Shaping a nanobody against a glycine betaine transporter subunit

The target comes from the ATPase subunit of a glycine betaine/L-proline ABC transporter of Enterobacteriaceae, and may represent a single domain. The site combines an extended loop near its N-terminus, the helices on either side and parts of nearby loops and strands. It is a largely polar surface with many acidic residues.

Target sequence: MQAGDVTDQQPTITVQRSTPLQEAFATMDDNDMRSVTVVDEDGKPLGFVKRREARGATGRCEEMLHTFKVTGKAEENLRVVLSKLYEHNTVWMPIVDEEGRYSGEISQDYIADYLSSGRTRRRLNP

The starting binder is a nanobody of 125 residues: QVQLQESGGGLVQAGGSLRLSCAASGRTIEYYSMGWFRKAPGKEREFVAAISSSSGRTYYADSVKGRFAFSRDNAKNTVYLQMNSLKPEDTAVYYCVASYGNFGRYDREVKYQYWGQGTQVTVSS

Predicted starting complex, target first:
Amino acid sequence: MQAGDVTDQQPTITVQRSTPLQEAFATMDDNDMRSVTVVDEDGKPLGFVKRREARGATGRCEEMLHTFKVTGKAEENLRVVLSKLYEHNTVWMPIVDEEGRYSGEISQDYIADYLSSGRTRRRLNP
Amino acid sequence: QVQLQESGGGLVQAGGSLRLSCAASGRTIEYYSMGWFRKAPGKEREFVAAISSSSGRTYYADSVKGRFAFSRDNAKNTVYLQMNSLKPEDTAVYYCVASYGNFGRYDREVKYQYWGQGTQVTVSS
């Protein structure tokens, strides 16, 4: 079972590097997200913005990026993804497709939920 | 949140053309990836086309490639699906869909949070 098997069942929302922080906040607020992945023009992940920090902020998403500790690939086995989470002391990571485009995210909770129910949770990044 | 309203469906002879429109309201479509899915009687809903929010790159199912053209008009907050060389197999309800941002795996239904009500396209022999 590959990471892509999990992420192919996820809703996916991103913002662009140039997206105003006010718009990123609205998107996160509308979708009850704590953070949102920022992508370039090709959909490749650059980092993420936190909802709390975007509230009332001016400027563009690229001005408030947080970097990911680790990135996974859709073709990677779930065991490899879990090992990466432990090795990098993180609870979640972005997953990219064969072209490097952001395709979703994985956490220990998402993997456990998927294996027990066959589906991931609808909400992103609690 | 964005609301989507399809129009332009109807009855057309095989070999003919039809242009579907999807007007968006509530938010500008500039930041949304948009797509079309279709549901034919007795078949599962299937991907037809997508257009990315950032690059404006278009993607097509193999069955429609070369015959359908997807375009975006941000000024009118509307996307269009030009359908040429129509076949009876293209008969379906066509759904306009949207999700915020750009991403991979655009041919998966679950990637899109916003769905129109659908417009019927019927292609007769």
């Amino acid at each position: 079972m590959q990471a892509g098997d999990v992420t192919d069942q996820q809703p996916t929302i991103t913002v662009q590097r140039s997206t105003p922080l006010q718009e990123a906040f609205a998107t996160m607020d509308d979708n009850d997200m704590r953070s949102v992945t920022v992508v370039d023009e090709d959909g490749k992940p650059l980092g993420f913005v936190k909802r709390r920090e975007a509230r009332g902020a001016t400027g563009r998403c690229e001005e408030m990026l947080h970097t990911f500790k680790v990135t996974g690939k859709a073709e990677e086995n779930l065991r490899v993804v879990l090992s990466k989470l432990y090795e990098h002391n993180t609870v979640w990571m972005p997953i990219v497709d064969e072209e490097g485009r952001y395709s979703g995210e994985i956490s220990q909770d998402y993997i456990a939920d998927y294996l027990s129910s066959g589906r991931t949770r609808r909400r992103l990044n609690p | 949140q964005v609301q989507l309203q399809e129009s332009g469906g109807g009855l057309v002879q095989a070999g003919g053309s039809l242009r579907l429109s999807c007007a968006a309201s509530g938010r500008t479509i500039e930041y949304y990836s948009m797509g079309w899915f279709r549901k034919a009687p007795g078949k599962e809903r299937e991907f037809v086309a997508a257009i990315s929010s950032s690059s404006g790159r278009t993607y097509y199912a193999d069955s429609v490639k070369g015959r359908f053209a997807f375009s975006r008009d941000n000024a009118k907050n509307t996307v269009y699906l030009q359908m040429n060389s129509l076949k009876p197999e293209d008969t379906a309800v066509y759904y306009c869909v949207a999700s915020y941002g750009n991403f991979g795996r655009y041919d998966r239904e679950v990637k899109y949070q916003y769905w129109g009500q659908g417009t019927q396209v019927t292609v007769s022999s």

All structures and binding outcomes here are computed, and none has been measured. Residues are numbered sequentially along each chain, without an antibody numbering scheme.

The nanobody initially uses all three binding loops. CDR1 reaches target E23 and D30, CDR2 meets target Q16 and E41, and CDR3 follows the target from T7 to V15. Each candidate makes one or two substitutions in the running best, beginning with this design.

What does G104A do in CDR3?

Result: The candidate is expected to be a stronger binder and becomes the running best. Alanine keeps glycine's backbone hydrogen bond with target Y102 and adds contact with target S103. Its methyl group probably fills a small space and may steady the loop. Meanwhile, binder R108 trades its salt bridge with target D8 for a hydrogen bond to target Q9.

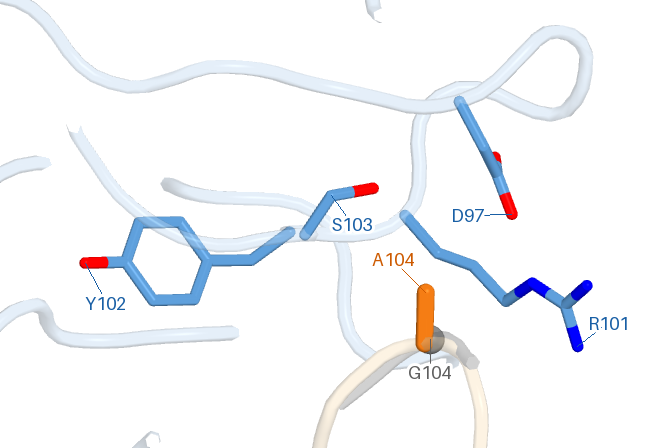
G104A near target D97, R101, Y102 and S103, with the old side chain gray, the new one orange and target residues blue. These views use one predicted model apiece and draw its polar contacts as dashes; the discussion ignores those that don't recur across predictions.

What happens with Y31W in CDR1 and N102D in CDR3?

Result: A stronger binder is predicted, and both substitutions carry forward. Tyrosine rested against target P20 and E23, while the broader tryptophan also covers target Q16, S18 and T19. Binder position 102 keeps its backbone hydrogen bond to target T14. The wider aromatic contact is a plausible explanation, although neither substitution is tested alone.

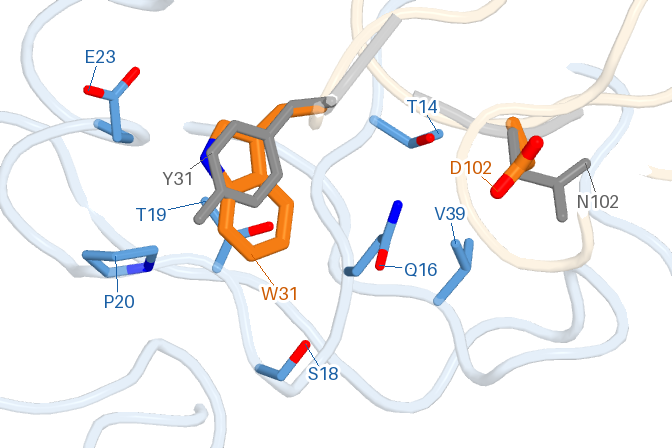
Y31W and N102D with target T14, Q16, S18, T19, P20, E23 and V39.

How does W31L in CDR1 fare alongside Y100T in CDR3?

Result: This pair is expected to make a much weaker binder and is dropped. Of tryptophan's partners, leucine retains only target E23. Threonine still hydrogen bonds with target T14, but loses tyrosine's packing against target V15, E23 and T27 and its hydrogen bond to E23. The smaller side chains seem unable to span the surface that the rings covered.

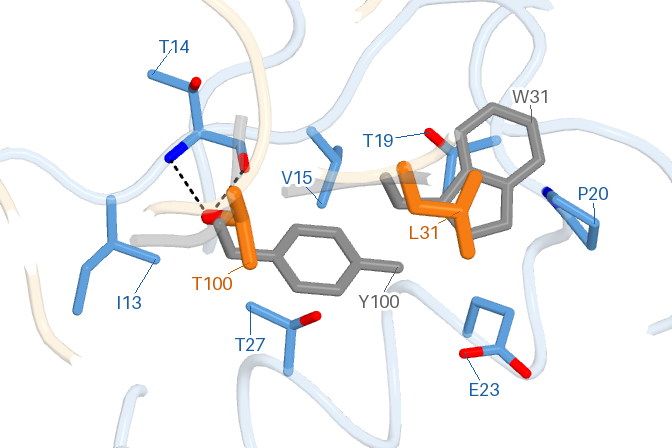
W31L and Y100T with target I13, T14, V15, T19, P20, E23 and T27.

What about E30G in CDR1 with A104D in CDR3?

Result: Predicted binding is far weaker, so the running best stays. Binder position 30 only grazes target Q16, before and after. The new aspartate hydrogen bonds to target S103 but brings a negative charge close to target D8, and binder R105 and K111 stop packing against D8. Repulsion is a likely cause, though added flexibility from glycine could contribute.

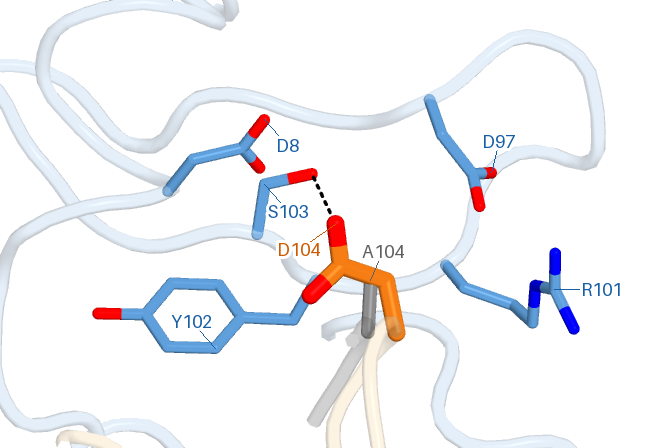
A104D with target D8, D97, R101, Y102 and S103.

What follows from reversing a CDR1 charge with R27E?

Result: The candidate is expected to be a much weaker binder and is set aside. Arginine formed salt bridges with target E23 and D30, whereas glutamate finds no lasting partner. The nanobody shifts, and contacts lost elsewhere include binder Y100's hydrogen bond to target E23. This acidic helix appears to favor a positive charge opposite it.

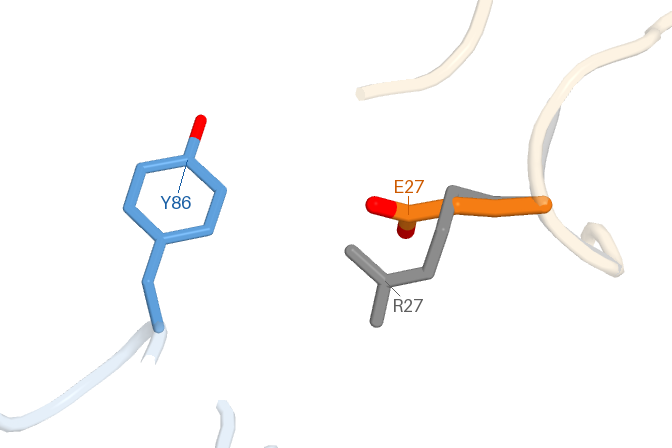
R27E with target Y86, the old binder laid onto the new pose.

How do S99G and G101V affect CDR3?

Result: A weaker binder is expected, and the pair is not kept. Binder position 99 loses its hydrogen bond to the backbone of target T12. Valine at 101 only brushes T12, and both it and binder Y100 lose their backbone pairing with target T14. A branched side chain may keep the backbones from aligning, but this candidate cannot separate the two substitutions.

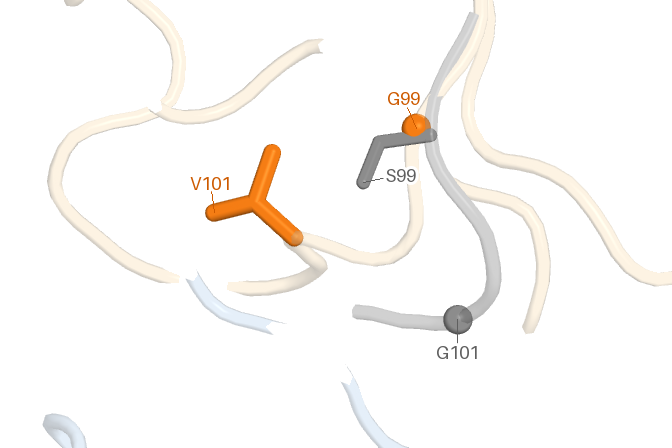
S99G and G101V, the old binder laid onto the new pose, with no target residue close enough to draw.

What comes of S53F in CDR2 together with A104Y in CDR3?

Result: The prediction is a far weaker binder, leaving the running best unchanged. Binder S53 had hydrogen bonded to target Q16, and binder A104 had sat against target S103. The candidate cannot be placed reliably on the target, so its contacts are unknown. Crowding by either new ring is possible.

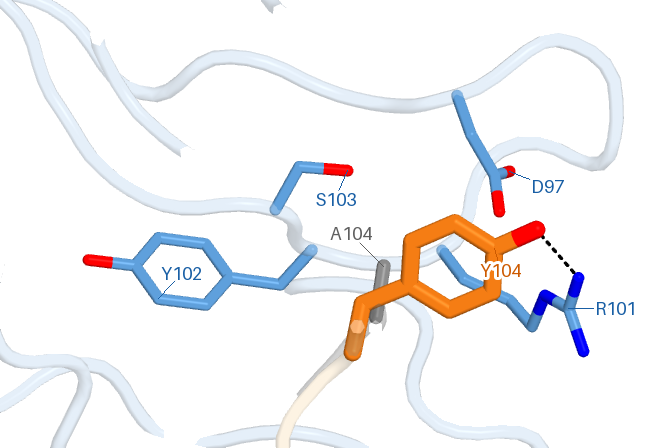
A104Y with target D97, R101, Y102 and S103.

And S55D in CDR2 with G101E in CDR3?

Result: This candidate is also expected to bind much more weakly and is dropped. Previously, binder S55 lay at the edge of target E41, and binder G101 paired with the backbone of target T14. No dependable binding arrangement emerges now. An acid near E41 could be repelled, and a side chain at 101 could disturb the pairing.

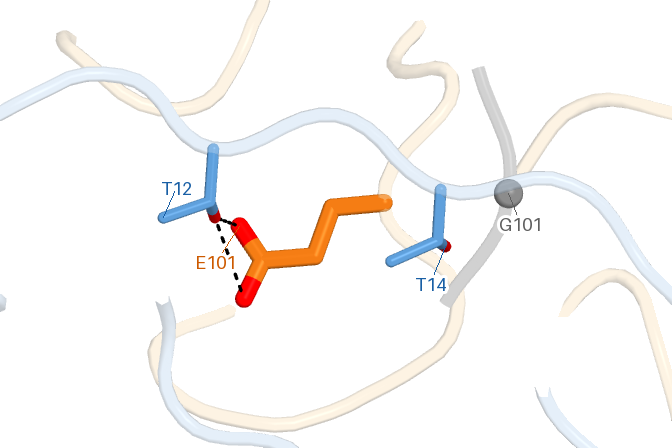
G101E with target T12 and T14.

What is the effect of Y112L in CDR3?

Result: Expected binding is about the same, and the running best keeps tyrosine. Neither side chain holds a persistent contact with the target, which may explain the tolerance. Binder Y59 gains a hydrogen bond to target R101 without evident benefit.

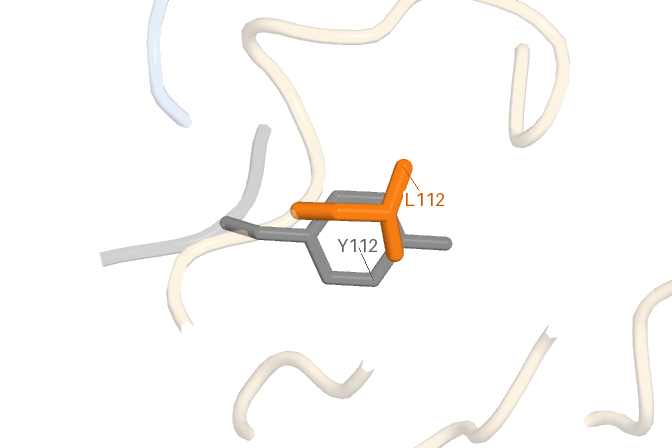
Y112L, with no target residue close enough to draw.

How does S53Y play out in CDR2?

Result: A much weaker binder is predicted, so serine stays. Serine hydrogen bonded to target Q16 through both its backbone and its side chain, while the tyrosine variant has no trustworthy placement. Tyrosine also offers a hydroxyl, but on a long, rigid ring that probably cannot fit the same space.

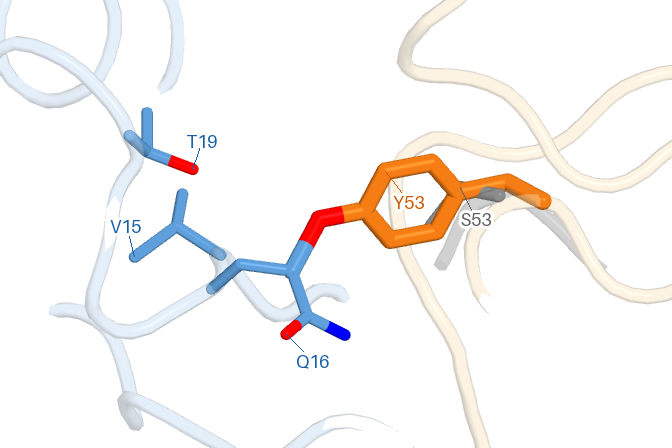
S53Y with target V15, Q16 and T19.

What does K111P do in CDR3?

Result: It is expected to give a far weaker binder and is not retained. Lysine hydrogen bonded to the backbones of target T7, Q10 and S103, bonded to target T12 and lay against D8 and T12. With proline, the nanobody's position becomes uncertain. Proline lacks lysine's reach and donor groups and restricts the backbone, any of which could matter.

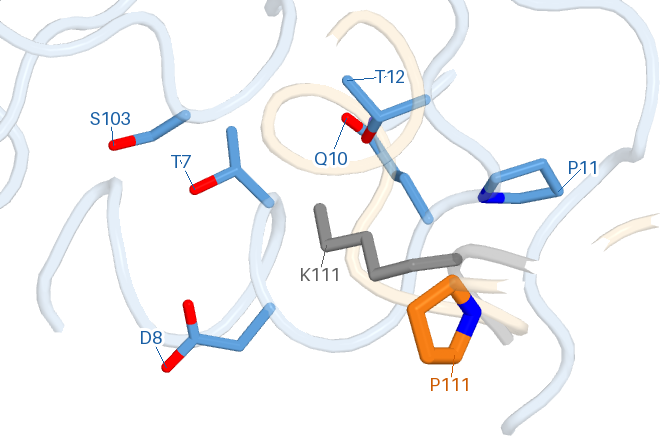
K111P with target T7, D8, Q10, P11, T12 and S103, the variant laid onto the earlier design's pose.

What if CDR3 takes both R105N and K111G?

Result: Modeled binding is much weaker, and neither substitution carries forward. The pair removes the arginine that formed a salt bridge with target D8, along with the lysine's hydrogen bond network, and no convincing complex emerges. Losing positive charge beside this acidic region is a likely problem, though each substitution's share is unknown.

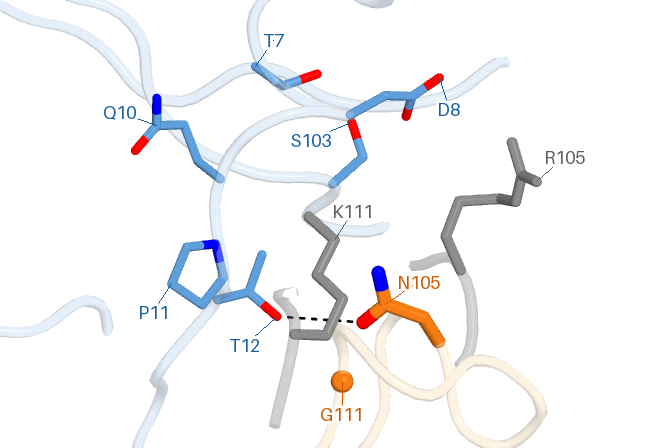
R105N and K111G with target T7, D8, Q10, P11, T12 and S103.

How does S33A in CDR1 combine with S99G in CDR3?

Result: The candidate is expected to be a stronger binder and becomes the running best. Binder position 33 has no stable target contact before or after, and position 99 gives up its hydrogen bond to target T12. Elsewhere, the backbone of binder E30 gains a bond to target Q16. Binder Y100 gains contact with target I13 and a further backbone bond to T14, while losing its contact with V15 and its bond to E23.

The loops may settle differently, but the direct contacts do not explain the gain. S99G is at least acceptable in this setting, which casts suspicion on G101V in the earlier pair.

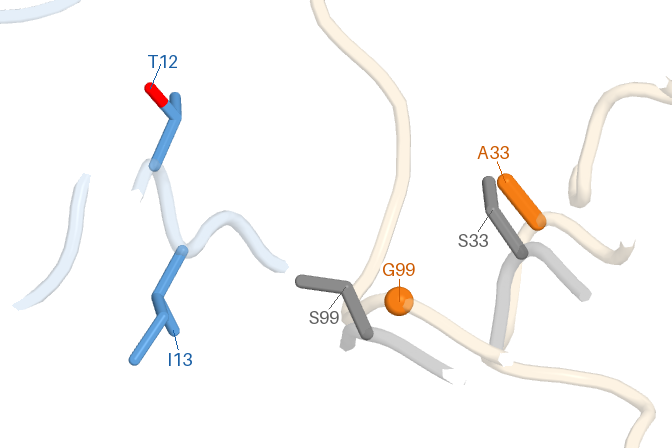
S33A and S99G with target T12 and I13.

What happens with G101H in CDR3?

Result: A far weaker binder is expected, and glycine remains. Histidine leans against target T12 but loses the backbone pairing with target T14. Binder E30 and S53 also lose backbone bonds to target Q16, and binder S54 loses its bond to target E41. Together with the valine and glutamate candidates, this single substitution suggests that the pairing depends on glycine's small size or flexibility.

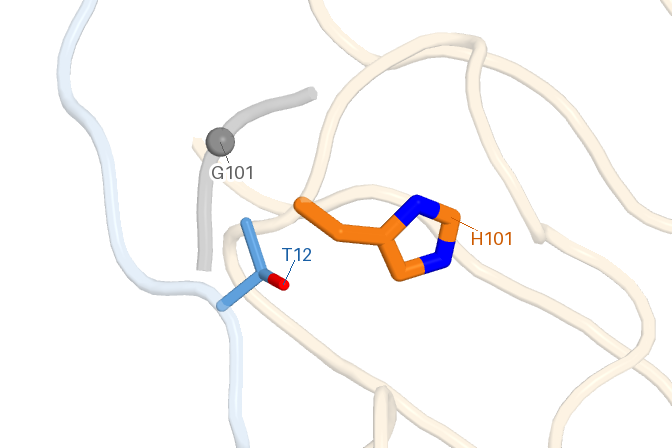
G101H with target T12, the old binder laid onto the new pose.

How does K111N fare in CDR3?

Result: The candidate is predicted to be a much weaker binder and is discarded. Asparagine still contacts and hydrogen bonds to target T12, but the bonds to the backbones of target T7, Q10 and S103 disappear. Polarity alone seems insufficient. A need for lysine's length and charged tip would also fit the proline and glycine candidates.

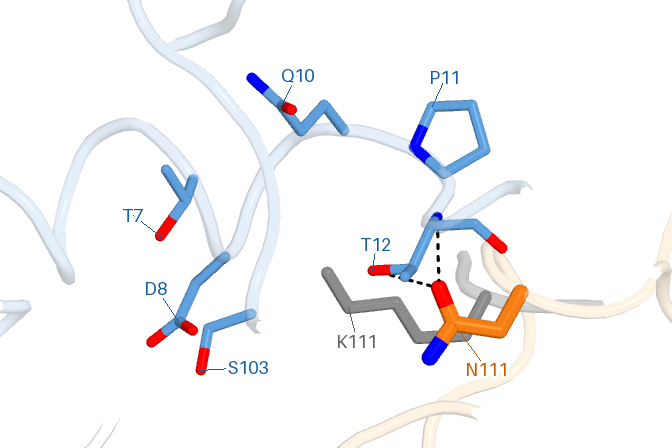
K111N with target T7, D8, Q10, P11, T12 and S103.

What about W31H in CDR1 with K111P in CDR3?

Result: Much weaker binding is expected, so the running best stands. Histidine offers a smaller ring to the target patch around P20, and proline removes the lysine that tied target T7, Q10 and S103 to the binder. The complex is too uncertain to read new contacts from. Since K111P was very damaging alone, this says little about histidine.

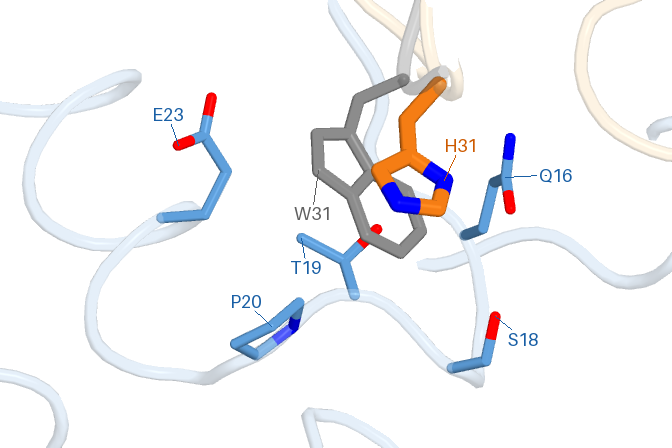
W31H with target Q16, S18, T19, P20 and E23.

What does S53F do on its own in CDR2?

Result: It is expected to make a far weaker binder and is not adopted. Phenylalanine lies against target Q16, but serine's hydrogen bonds are gone. Binder E30 loses its bond to Q16 and binder W31 its packing there, although binder D102 gains a bond to it. The ring appears to disrupt a close polar arrangement, consistent with the earlier aromatic substitutions here.

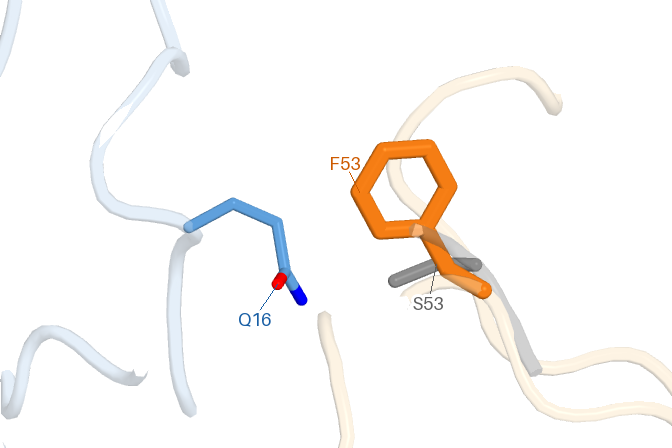
S53F with target Q16.

And how does S53D compare in CDR2?

Result: A weaker binder is predicted, and serine is kept. Aspartate touches target Q16 and hydrogen bonds to it, but the backbone bonds to Q16 from binder positions 53 and 30 are lost. Keeping a polar contact may explain why the penalty is milder than with the rings, while aspartate's extra size or charge may still spoil the fit.

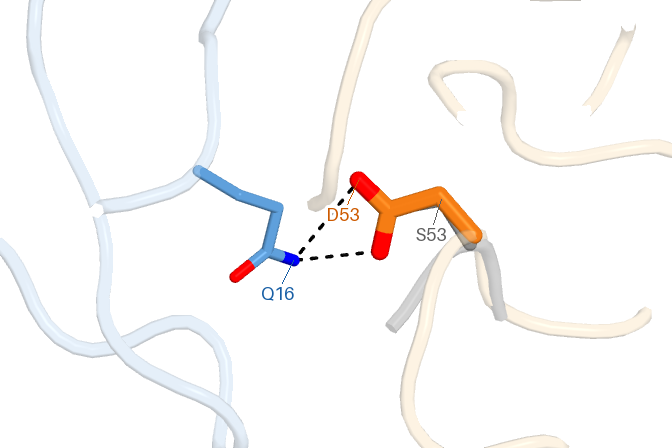
S53D with target Q16.

The overall best design carries Y31W, S33A, S99G, N102D and G104A. It is expected to be a much stronger binder than the starting nanobody, and its interface is modeled with confidence.

Final sequence: QVQLQESGGGLVQAGGSLRLSCAASGRTIEWYAMGWFRKAPGKEREFVAAISSSSGRTYYADSVKGRFAFSRDNAKNTVYLQMNSLKPEDTAVYYCVAGYGDFARYDREVKYQYWGQGTQVTVSS

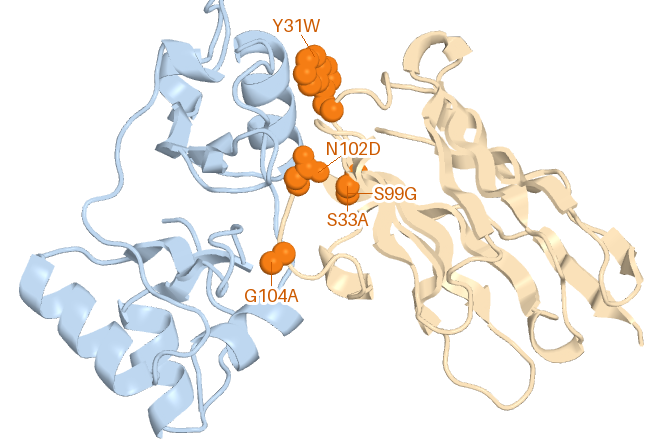
The final complex, with the target pale blue, the binder pale orange and side chains that differ from the start as orange spheres.

For this target, the predictions favor positive side chains opposite the acidic patches: binder R27 at target E23 and D30, and binder R105 at target D8, though R105 is never changed alone. They also favor the long lysine at binder 111, which reaches the backbones of target T7, Q10 and S103. Large aromatics appear suited to binder 31 and 100, where they cover the target around P20 and between I13 and T27.

Where the chains approach closely, the predictions favor small binder residues: serine at 53 for target Q16, glycine at 101 for backbone pairing with target T14, and alanine at 104 against target S103. Binder A33, G99 and D102 have support only as parts of pairs. The changes to avoid, on these predictions, are adding bulk at binder 53 or 101, shortening 111, shrinking both aromatics together, and placing an acid at 27 or probably at 104, where the target already presents negative charge.